Scientist: What is the target?

Colleague: It is 2-amino-4-hydroxy-6-hydroxymethyldihydropteridine pyrophosphokinase, a folate-pathway enzyme, from Helicobacteraceae. The site spans strands near its N-terminus and helices near its C-terminus. All structures and mutation effects here are computed predictions, not measurements.

Scientist: The target sequence is: MIIAPLGENRALCYDKFFPSPFRPSSKRYEVVIGVGGNLGEVPRSLQGLFRALQKAKRVDIISTSPLYYNPAFGYTEQAPFYNATMRLGWSGGYGEFFAYTSYLERRFGRPRKRAFKNAPRSLDIDILFFDGMKIKTPSLTIPHPCWAERDFVLIPLMLDS

Our first baseline, an 87-residue minibinder, is: QLKFFREISSSFKRLFKLFLKFLKSGSKEDFKKFERAAKNFIKINQKKLKKLKKKGDDPKEIKPLETVLKLVKELLKYAKELYKKKN

Predicted starting complex, target first:
Amino acid sequence: MIIAPLGENRALCYDKFFPSPFRPSSKRYEVVIGVGGNLGEVPRSLQGLFRALQKAKRVDIISTSPLYYNPAFGYTEQAPFYNATMRLGWSGGYGEFFAYTSYLERRFGRPRKRAFKNAPRSLDIDILFFDGMKIKTPSLTIPHPCWAERDFVLIPLMLDS
Amino acid sequence: QLKFFREISSSFKRLFKLFLKFLKSGSKEDFKKFERAAKNFIKINQKKLKKLKKKGDDPKEIKPLETVLKLVKELLKYAKELYKKKN
Repeated sequence: MIIAPLGENRALCYDKFFPSPFRPSSKRYEVVIGVGGNLGEVPRSLQGLFRALQKAKRVDIISTSPLYYNPAFGYTEQAPFYNATMRLGWSGGYGEFFAYTSYLERRFGRPRKRAFKNAPRSLDIDILFFDGMKIKTPSLTIPHPCWAERDFVLIPLMLDS
Repeated sequence: QLKFFREISSSFKRLFKLFLKFLKSGSKEDFKKFERAAKNFIKINQKKLKKLKKKGDDPKEIKPLETVLKLVKELLKYAKELYKKKN
């Protein structure tokens, strides 16, 4: 892993899969997700996620950002976060994709029952964009309502090729 | 909004390349290239930000520009500190 310090306890980290080179996709939709966590060896978990997506018949990986190492939001006691973005081709609908990302969070994260408000986070996957669609349901808003407000989203997103 | 973000992302990536080159070399030449580019980036985009705020434009256009400007200012400060430590 190559580390580029940014000051103020932030860095960009470069590994085998983050960033990945651009590859075109012929899948129906282009989707952008934000991924991140601060529990366990997060870069290893994100490499596992990448490999799982490589094997998924309905998914093409178009590109990924470097890893963005940053302080835990709202906590000084939590481990720092690693965040990245992934640009994917997807053959299904947005509902199927939301279900798929929920499955991936369970597969690559720890059990999700939080006894405490301040508990460390497992792997999180947020859908930032689903093609050019605007979607608002009780459980899903696309584009993600905070994509433009969060440094840990914007910085990887700008660097995603 | 996608076009705006794409343009600022391209500009930022070019600047960030210069930052990384300075981090690797530590040279006066690479520092000065990054510093000049960062100051120009700040000048141009602060002007754009003032224009957007005056128009009362969508916060989703203003907020990314504010975030990127904050980041570039922090990188410039950090680069100056690194350069002073070596010289």

Take F16I with Y78F. Binder Phe16, in helix 1, touches target Leu6 and Leu12, while Tyr78, in helix 3, lies against target Pro5, Leu6 and Gly7. True or false: this variant would outperform the baseline.

Colleague: True, it is predicted to, and becomes the baseline. Ile16 touches target Leu12 and Leu159, and Phe78 keeps the tyrosine's partners. Binder Phe12, Phe19 and Leu23 gain target Ile155, Leu6 and Ala4, respectively. The smaller residue at 16 may let these nonpolar surfaces settle together, though neither mutation is isolated.

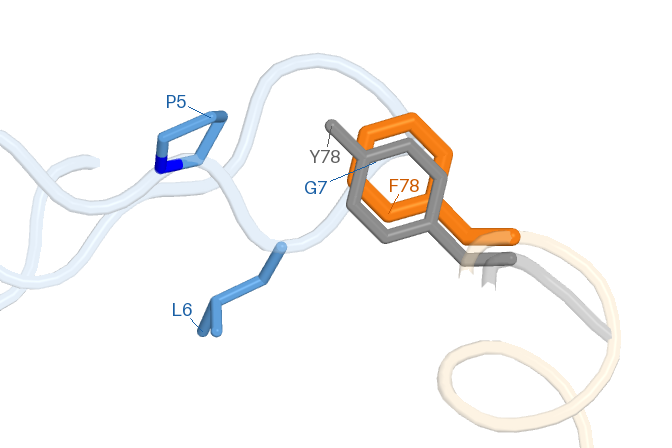
Y78F beside target Pro5, Leu6 and Gly7, with the old side chain gray, the new one orange and target residues blue. Each close-up shows one of several predicted models, with close polar atoms joined by dashes; the description keeps to bonds found in a majority of the models.

Scientist: Binder Leu20 touches target Tyr14, and Leu75 touches target Leu6. Does L20V with L75Y lose affinity?

Colleague: Yes, predicted affinity falls sharply. Val20 touches target Ala4 instead. Tyr75 retains Leu6, but binder Pro64 and Thr67 lose target Leu154 and Asp151, so the bulky ring may displace helix 3.

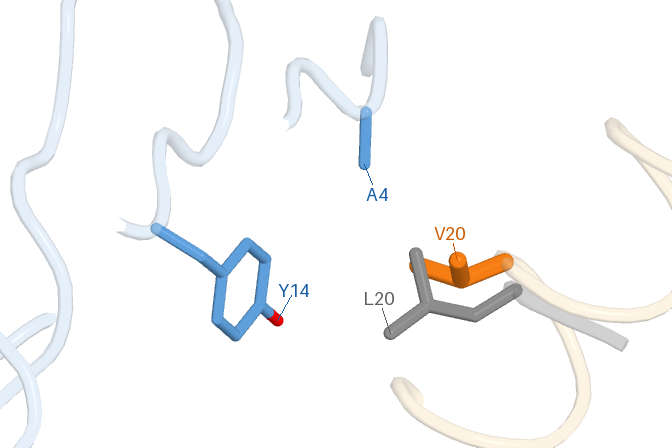
L20V with target Ala4 and Tyr14.

Scientist: Binder Lys13 rests on target Leu159, and Glu74 grazes target Glu8. Is K13R with E74F likely to make the binder stickier?

Colleague: No, likely less sticky. Arg13 hydrogen-bonds to the target's Met158 backbone and touches Leu159 and Ser161, while Phe74 meets Glu8. These added contacts don't explain the decline.

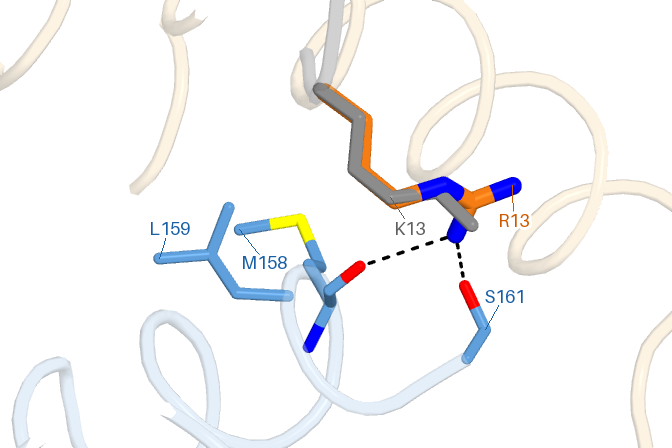
K13R with target Met158, Leu159 and Ser161.

Scientist: Binder Phe12 covers target Ile155, Met158 and Leu159, and Phe78 covers target Pro5, Leu6 and Gly7. Is F12Y with F78M a gain or a loss?

Colleague: A predicted loss. Tyr12 gives up Ile155, Met78 gives up Pro5, and binder Thr67 leaves target Asp151. A hydroxyl may fit poorly among nonpolar groups, and methionine lacks a flat face to lay against proline.

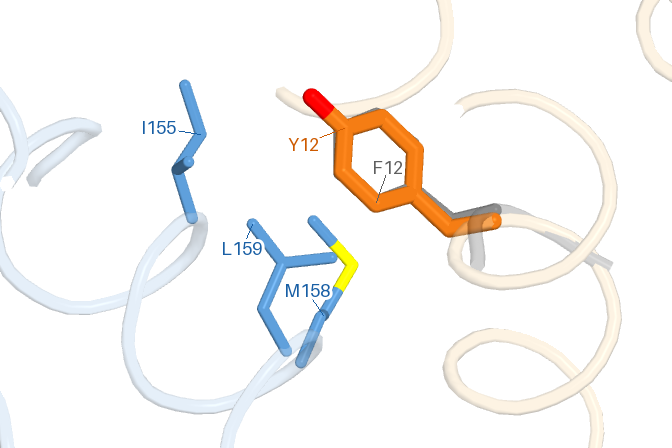
F12Y with target Ile155, Met158 and Leu159.

Scientist: Binder Ile8 brushes target Met158, and Pro64 touches target Ala148 and Leu154. Estimate whether I8M with P64F improves, impairs or maintains binding.

Colleague: It likely maintains it, and the baseline stays. Met8 remains peripheral. Phe64 trades Ala148 for Met158, while binder Phe5 loses target Leu154, so gains and losses may cancel.

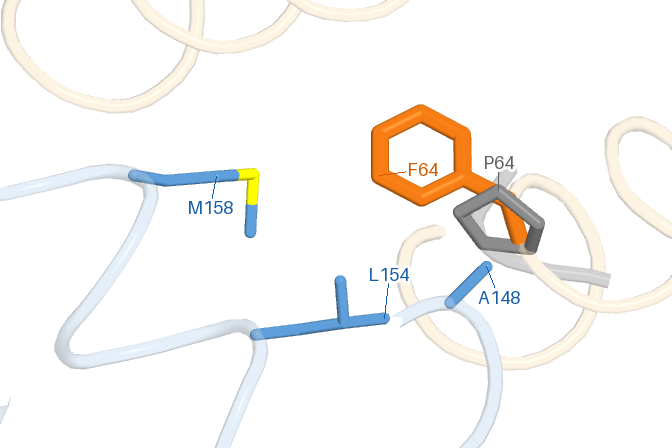
P64F with target Ala148, Leu154 and Met158.

Scientist: Binder Ile16 touches target Leu12 and Leu159, and Leu75 sits on target Leu6. True or false: I16V with L75Y would beat the baseline.

Colleague: False, it is predicted to fall far short. Both positions keep their partners, so contacts explain little. Tyr75 appears in two large losses, which casts suspicion on its size.

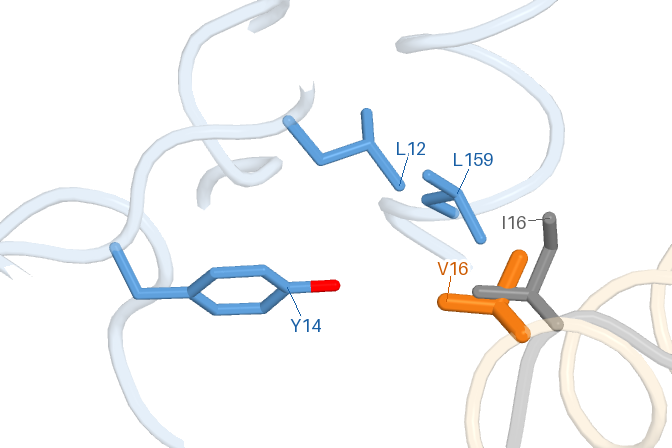
I16V with target Leu12, Tyr14 and Leu159.

Scientist: Binder Lys48, in helix 2, has no lasting target contact, while Leu75 has Leu6. Does K48I with L75I lose affinity?

Colleague: No, predicted affinity is preserved, and the baseline stands. Ile48 stays clear of the target, and Ile75 still meets Leu6. An aliphatic side chain of leucine's size seems acceptable there.

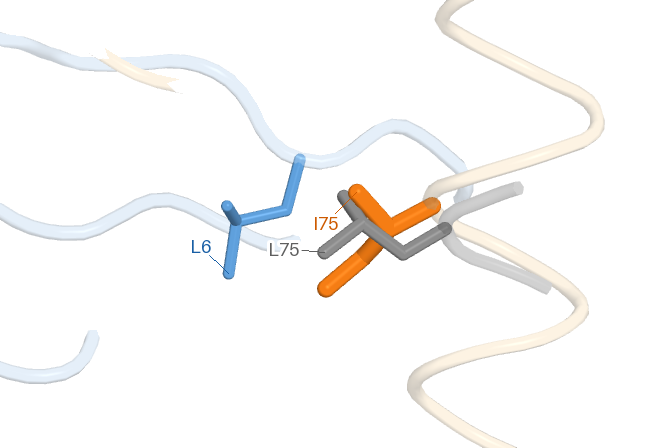
L75I with target Leu6.

Scientist: Binder Ser9 touches target Met158, and Phe19 touches target Leu6. Would S9T with F19I be stickier?

Colleague: No, likely less sticky. Thr9 keeps Met158, but Ile19 has no steady partner on the target. It may be too short to reach Leu6.

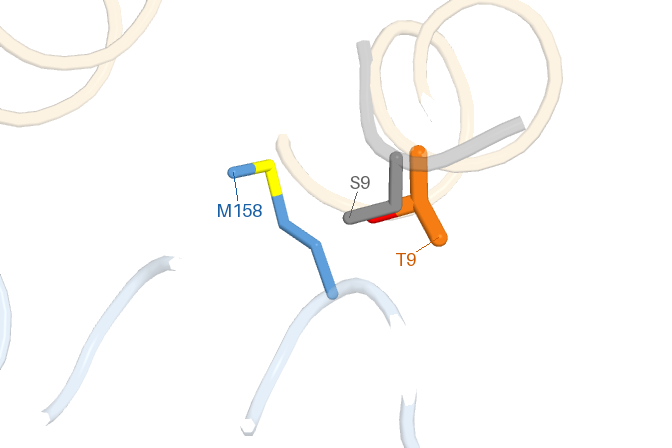
S9T with target Met158.

Scientist: Those same binder residues, on target Met158 and Leu6, now take S9K and F19V. Gain or loss?

Colleague: A large predicted loss. Lys9 keeps Met158 and hydrogen-bonds to the target's Asp160 backbone, but approaches the positive charge of target Arg87. Val19 loses Leu6. Repulsion and lost packing could both contribute.

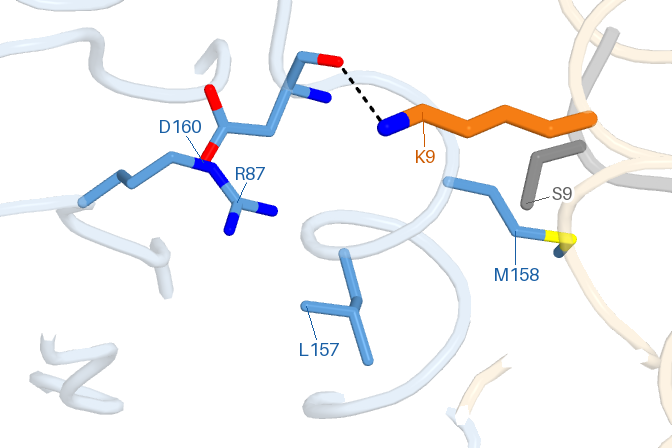
S9K with target Arg87, Leu157, Met158 and Asp160.

Scientist: Binder Phe5 nestles against target Trp147, Leu154, Leu157 and Met158, and Phe19 against Leu6. What is your estimate for F5L with F19V?

Colleague: It likely impairs binding severely. Leu5 keeps only Leu157 and Met158, Val19 again misses Leu6, and binder Leu23 loses target Ala4. Shrinking both rings probably loosens helix 1 at both ends.

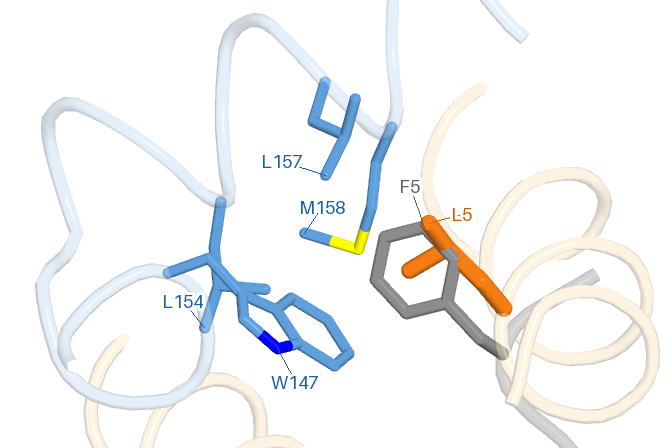
F5L with target Trp147, Leu154, Leu157 and Met158.

Scientist: Binder Phe19 and Leu20 touch target Leu6 and Tyr14, respectively. True or false: F19K with L20M would outperform the baseline.

Colleague: False, it is expected to do much worse. Lys19 still reaches Leu6, and Met20 keeps Tyr14 while adding target Ala4. Reach alone seems insufficient, perhaps because a charged, flexible chain is a poor substitute for a nonpolar ring.

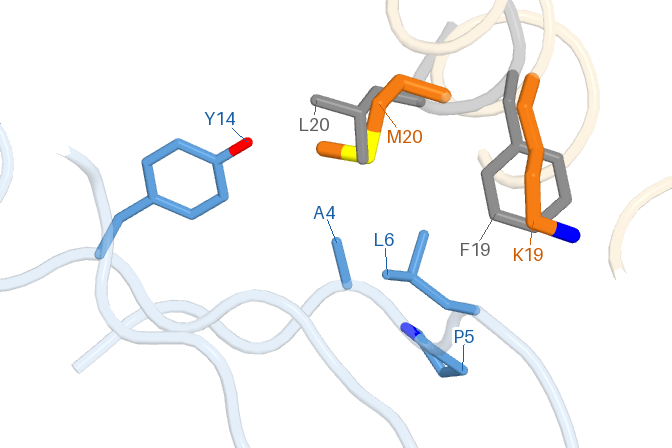
F19K and L20M with target Ala4, Pro5, Leu6 and Tyr14.

Scientist: Binder Phe5 occupies the target's patch around Trp147, and Leu71 touches target Ile155. Does F5Y with L71I lose affinity?

Colleague: Yes, it is predicted to. Tyr5 hydrogen-bonds to target Arg87 and the Leu157 backbone but leaves Trp147 and Leu154. Ile71 keeps Ile155 and adds target Asp151. The new bonds may not repay the lost hydrophobic packing.

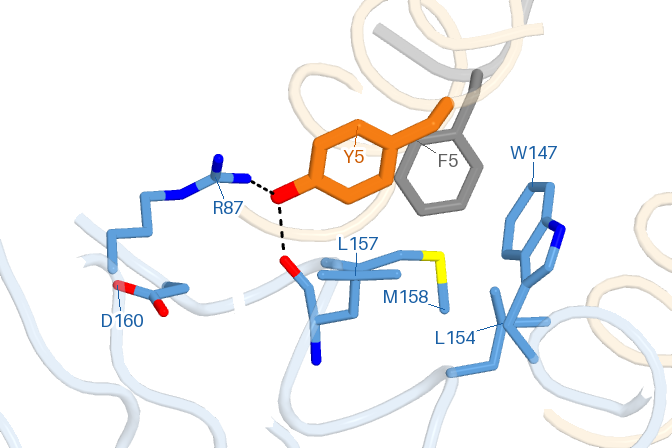
F5Y with target Arg87, Trp147, Leu154, Leu157, Met158 and Asp160.

Scientist: With binder Phe5 in that patch and Leu23 on target Ala4, is F5L with L23F likely to be stickier?

Colleague: No, likely less so. Leu5 again misses target Trp147 and Leu154, and Phe23 shifts to target Pro5. The milder decline than with F5L and F19V suggests that Phe19 matters too.

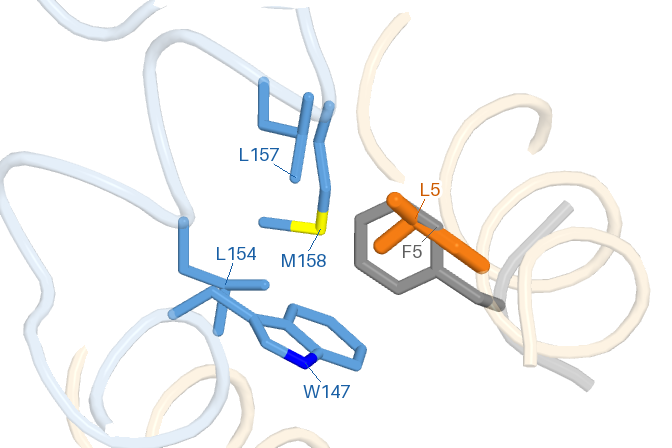
F5L with target Trp147, Leu154, Leu157 and Met158.

Scientist: Binder Phe5 has its four target partners, and Ile8 only skims Met158. Is F5A with I8M a gain or a loss?

Colleague: A loss, by prediction. Ala5 retains only target Leu157. Met8 now presses on Met158, but apparently cannot make up for the missing ring.

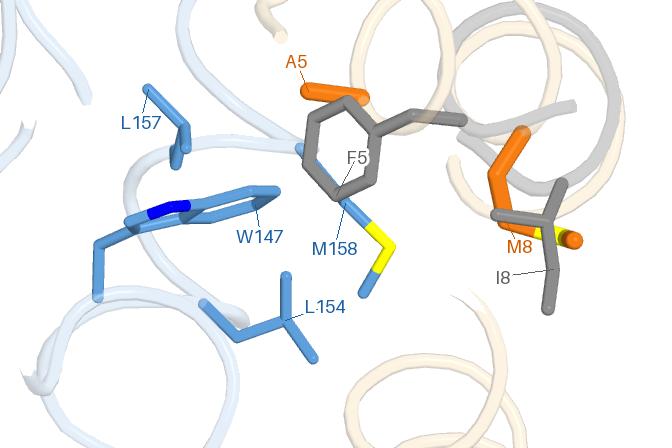
F5A and I8M with target Trp147, Leu154, Leu157 and Met158.

Scientist: Binder Ser9 lies on target Met158, and Leu75 on target Leu6. How would you estimate S9D with L75W?

Colleague: It likely impairs binding greatly. Asp9 only grazes target Met158, Leu159 and Ser161. Trp75 keeps Leu6, but binder Phe12, Phe19 and Leu23 lose target Ile155, Leu6 and Ala4. The large ring may crowd the interface, and a carboxylate is a poor match for methionine.

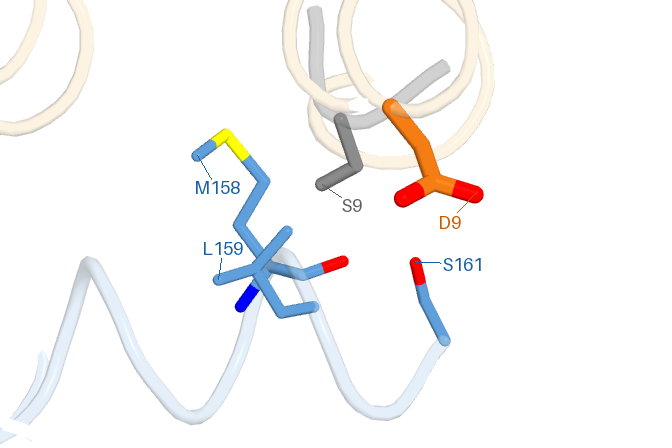
S9D with target Met158, Leu159 and Ser161.

Scientist: Binder Pro64 touches target Ala148 and Leu154, and Glu74 just reaches target Glu8. True or false: P64M with E74I would outperform the baseline.

Colleague: True, it is predicted to, and both mutations are kept. Met64 touches target Trp147, Leu154 and Met158, while Ile74 touches target Gly7, Glu8 and Arg10. Binder Thr67 gains a hydrogen bond to the target's Glu149 backbone. Flexible methionine may fit where phenylalanine brought no gain, and isoleucine removes a negative charge near Glu8, but their shares cannot be separated.

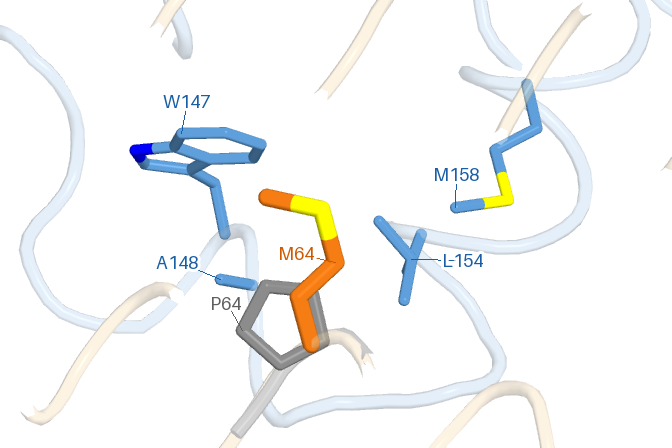
P64M with target Trp147, Ala148, Leu154 and Met158.

Scientist: Which design is best overall?

Colleague: That one, carrying F16I, P64M, E74I and Y78F. It is predicted to bind far better than the start, with a confidently modelled interface. Its sequence is: QLKFFREISSSFKRLIKLFLKFLKSGSKEDFKKFERAAKNFIKINQKKLKKLKKKGDDPKEIKMLETVLKLVKILLKFAKELYKKKN

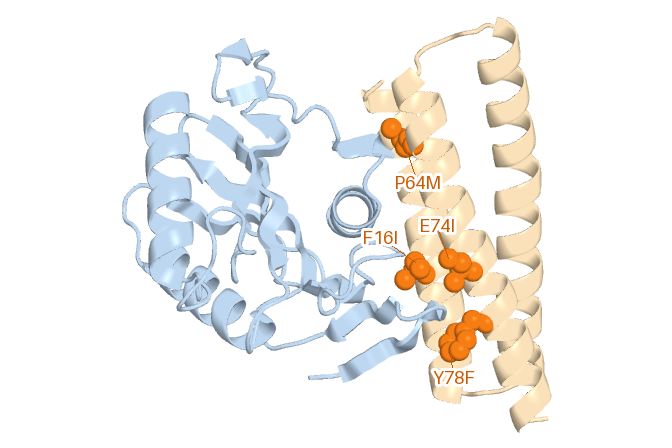
The final complex, with the target pale blue, the binder pale orange and side chains that differ from the start as orange spheres.

Scientist: What does this target want from a binder?

Colleague: The predictions favor hydrophobic packing from helices 1 and 3, though every inference rests on paired mutations. Against the target's helices, they favor binder Phe5 and Met64 at Trp147, Leu154 and Met158, Phe12 and Leu71 at Ile155, Ile16 at Leu159, and a small, neutral Ser9 beside Met158. Near the target's N-terminus, they favor Phe19 and leucine or isoleucine at 75 on Leu6, Phe78 across Pro5 to Gly7, and Ile74 by Glu8.

They argue against large rings at binder position 75, charge at 9 or 19, shrinking Phe5 or Phe19, and adding hydroxyls to Phe5 or Phe12, even when a hydrogen bond comes in exchange.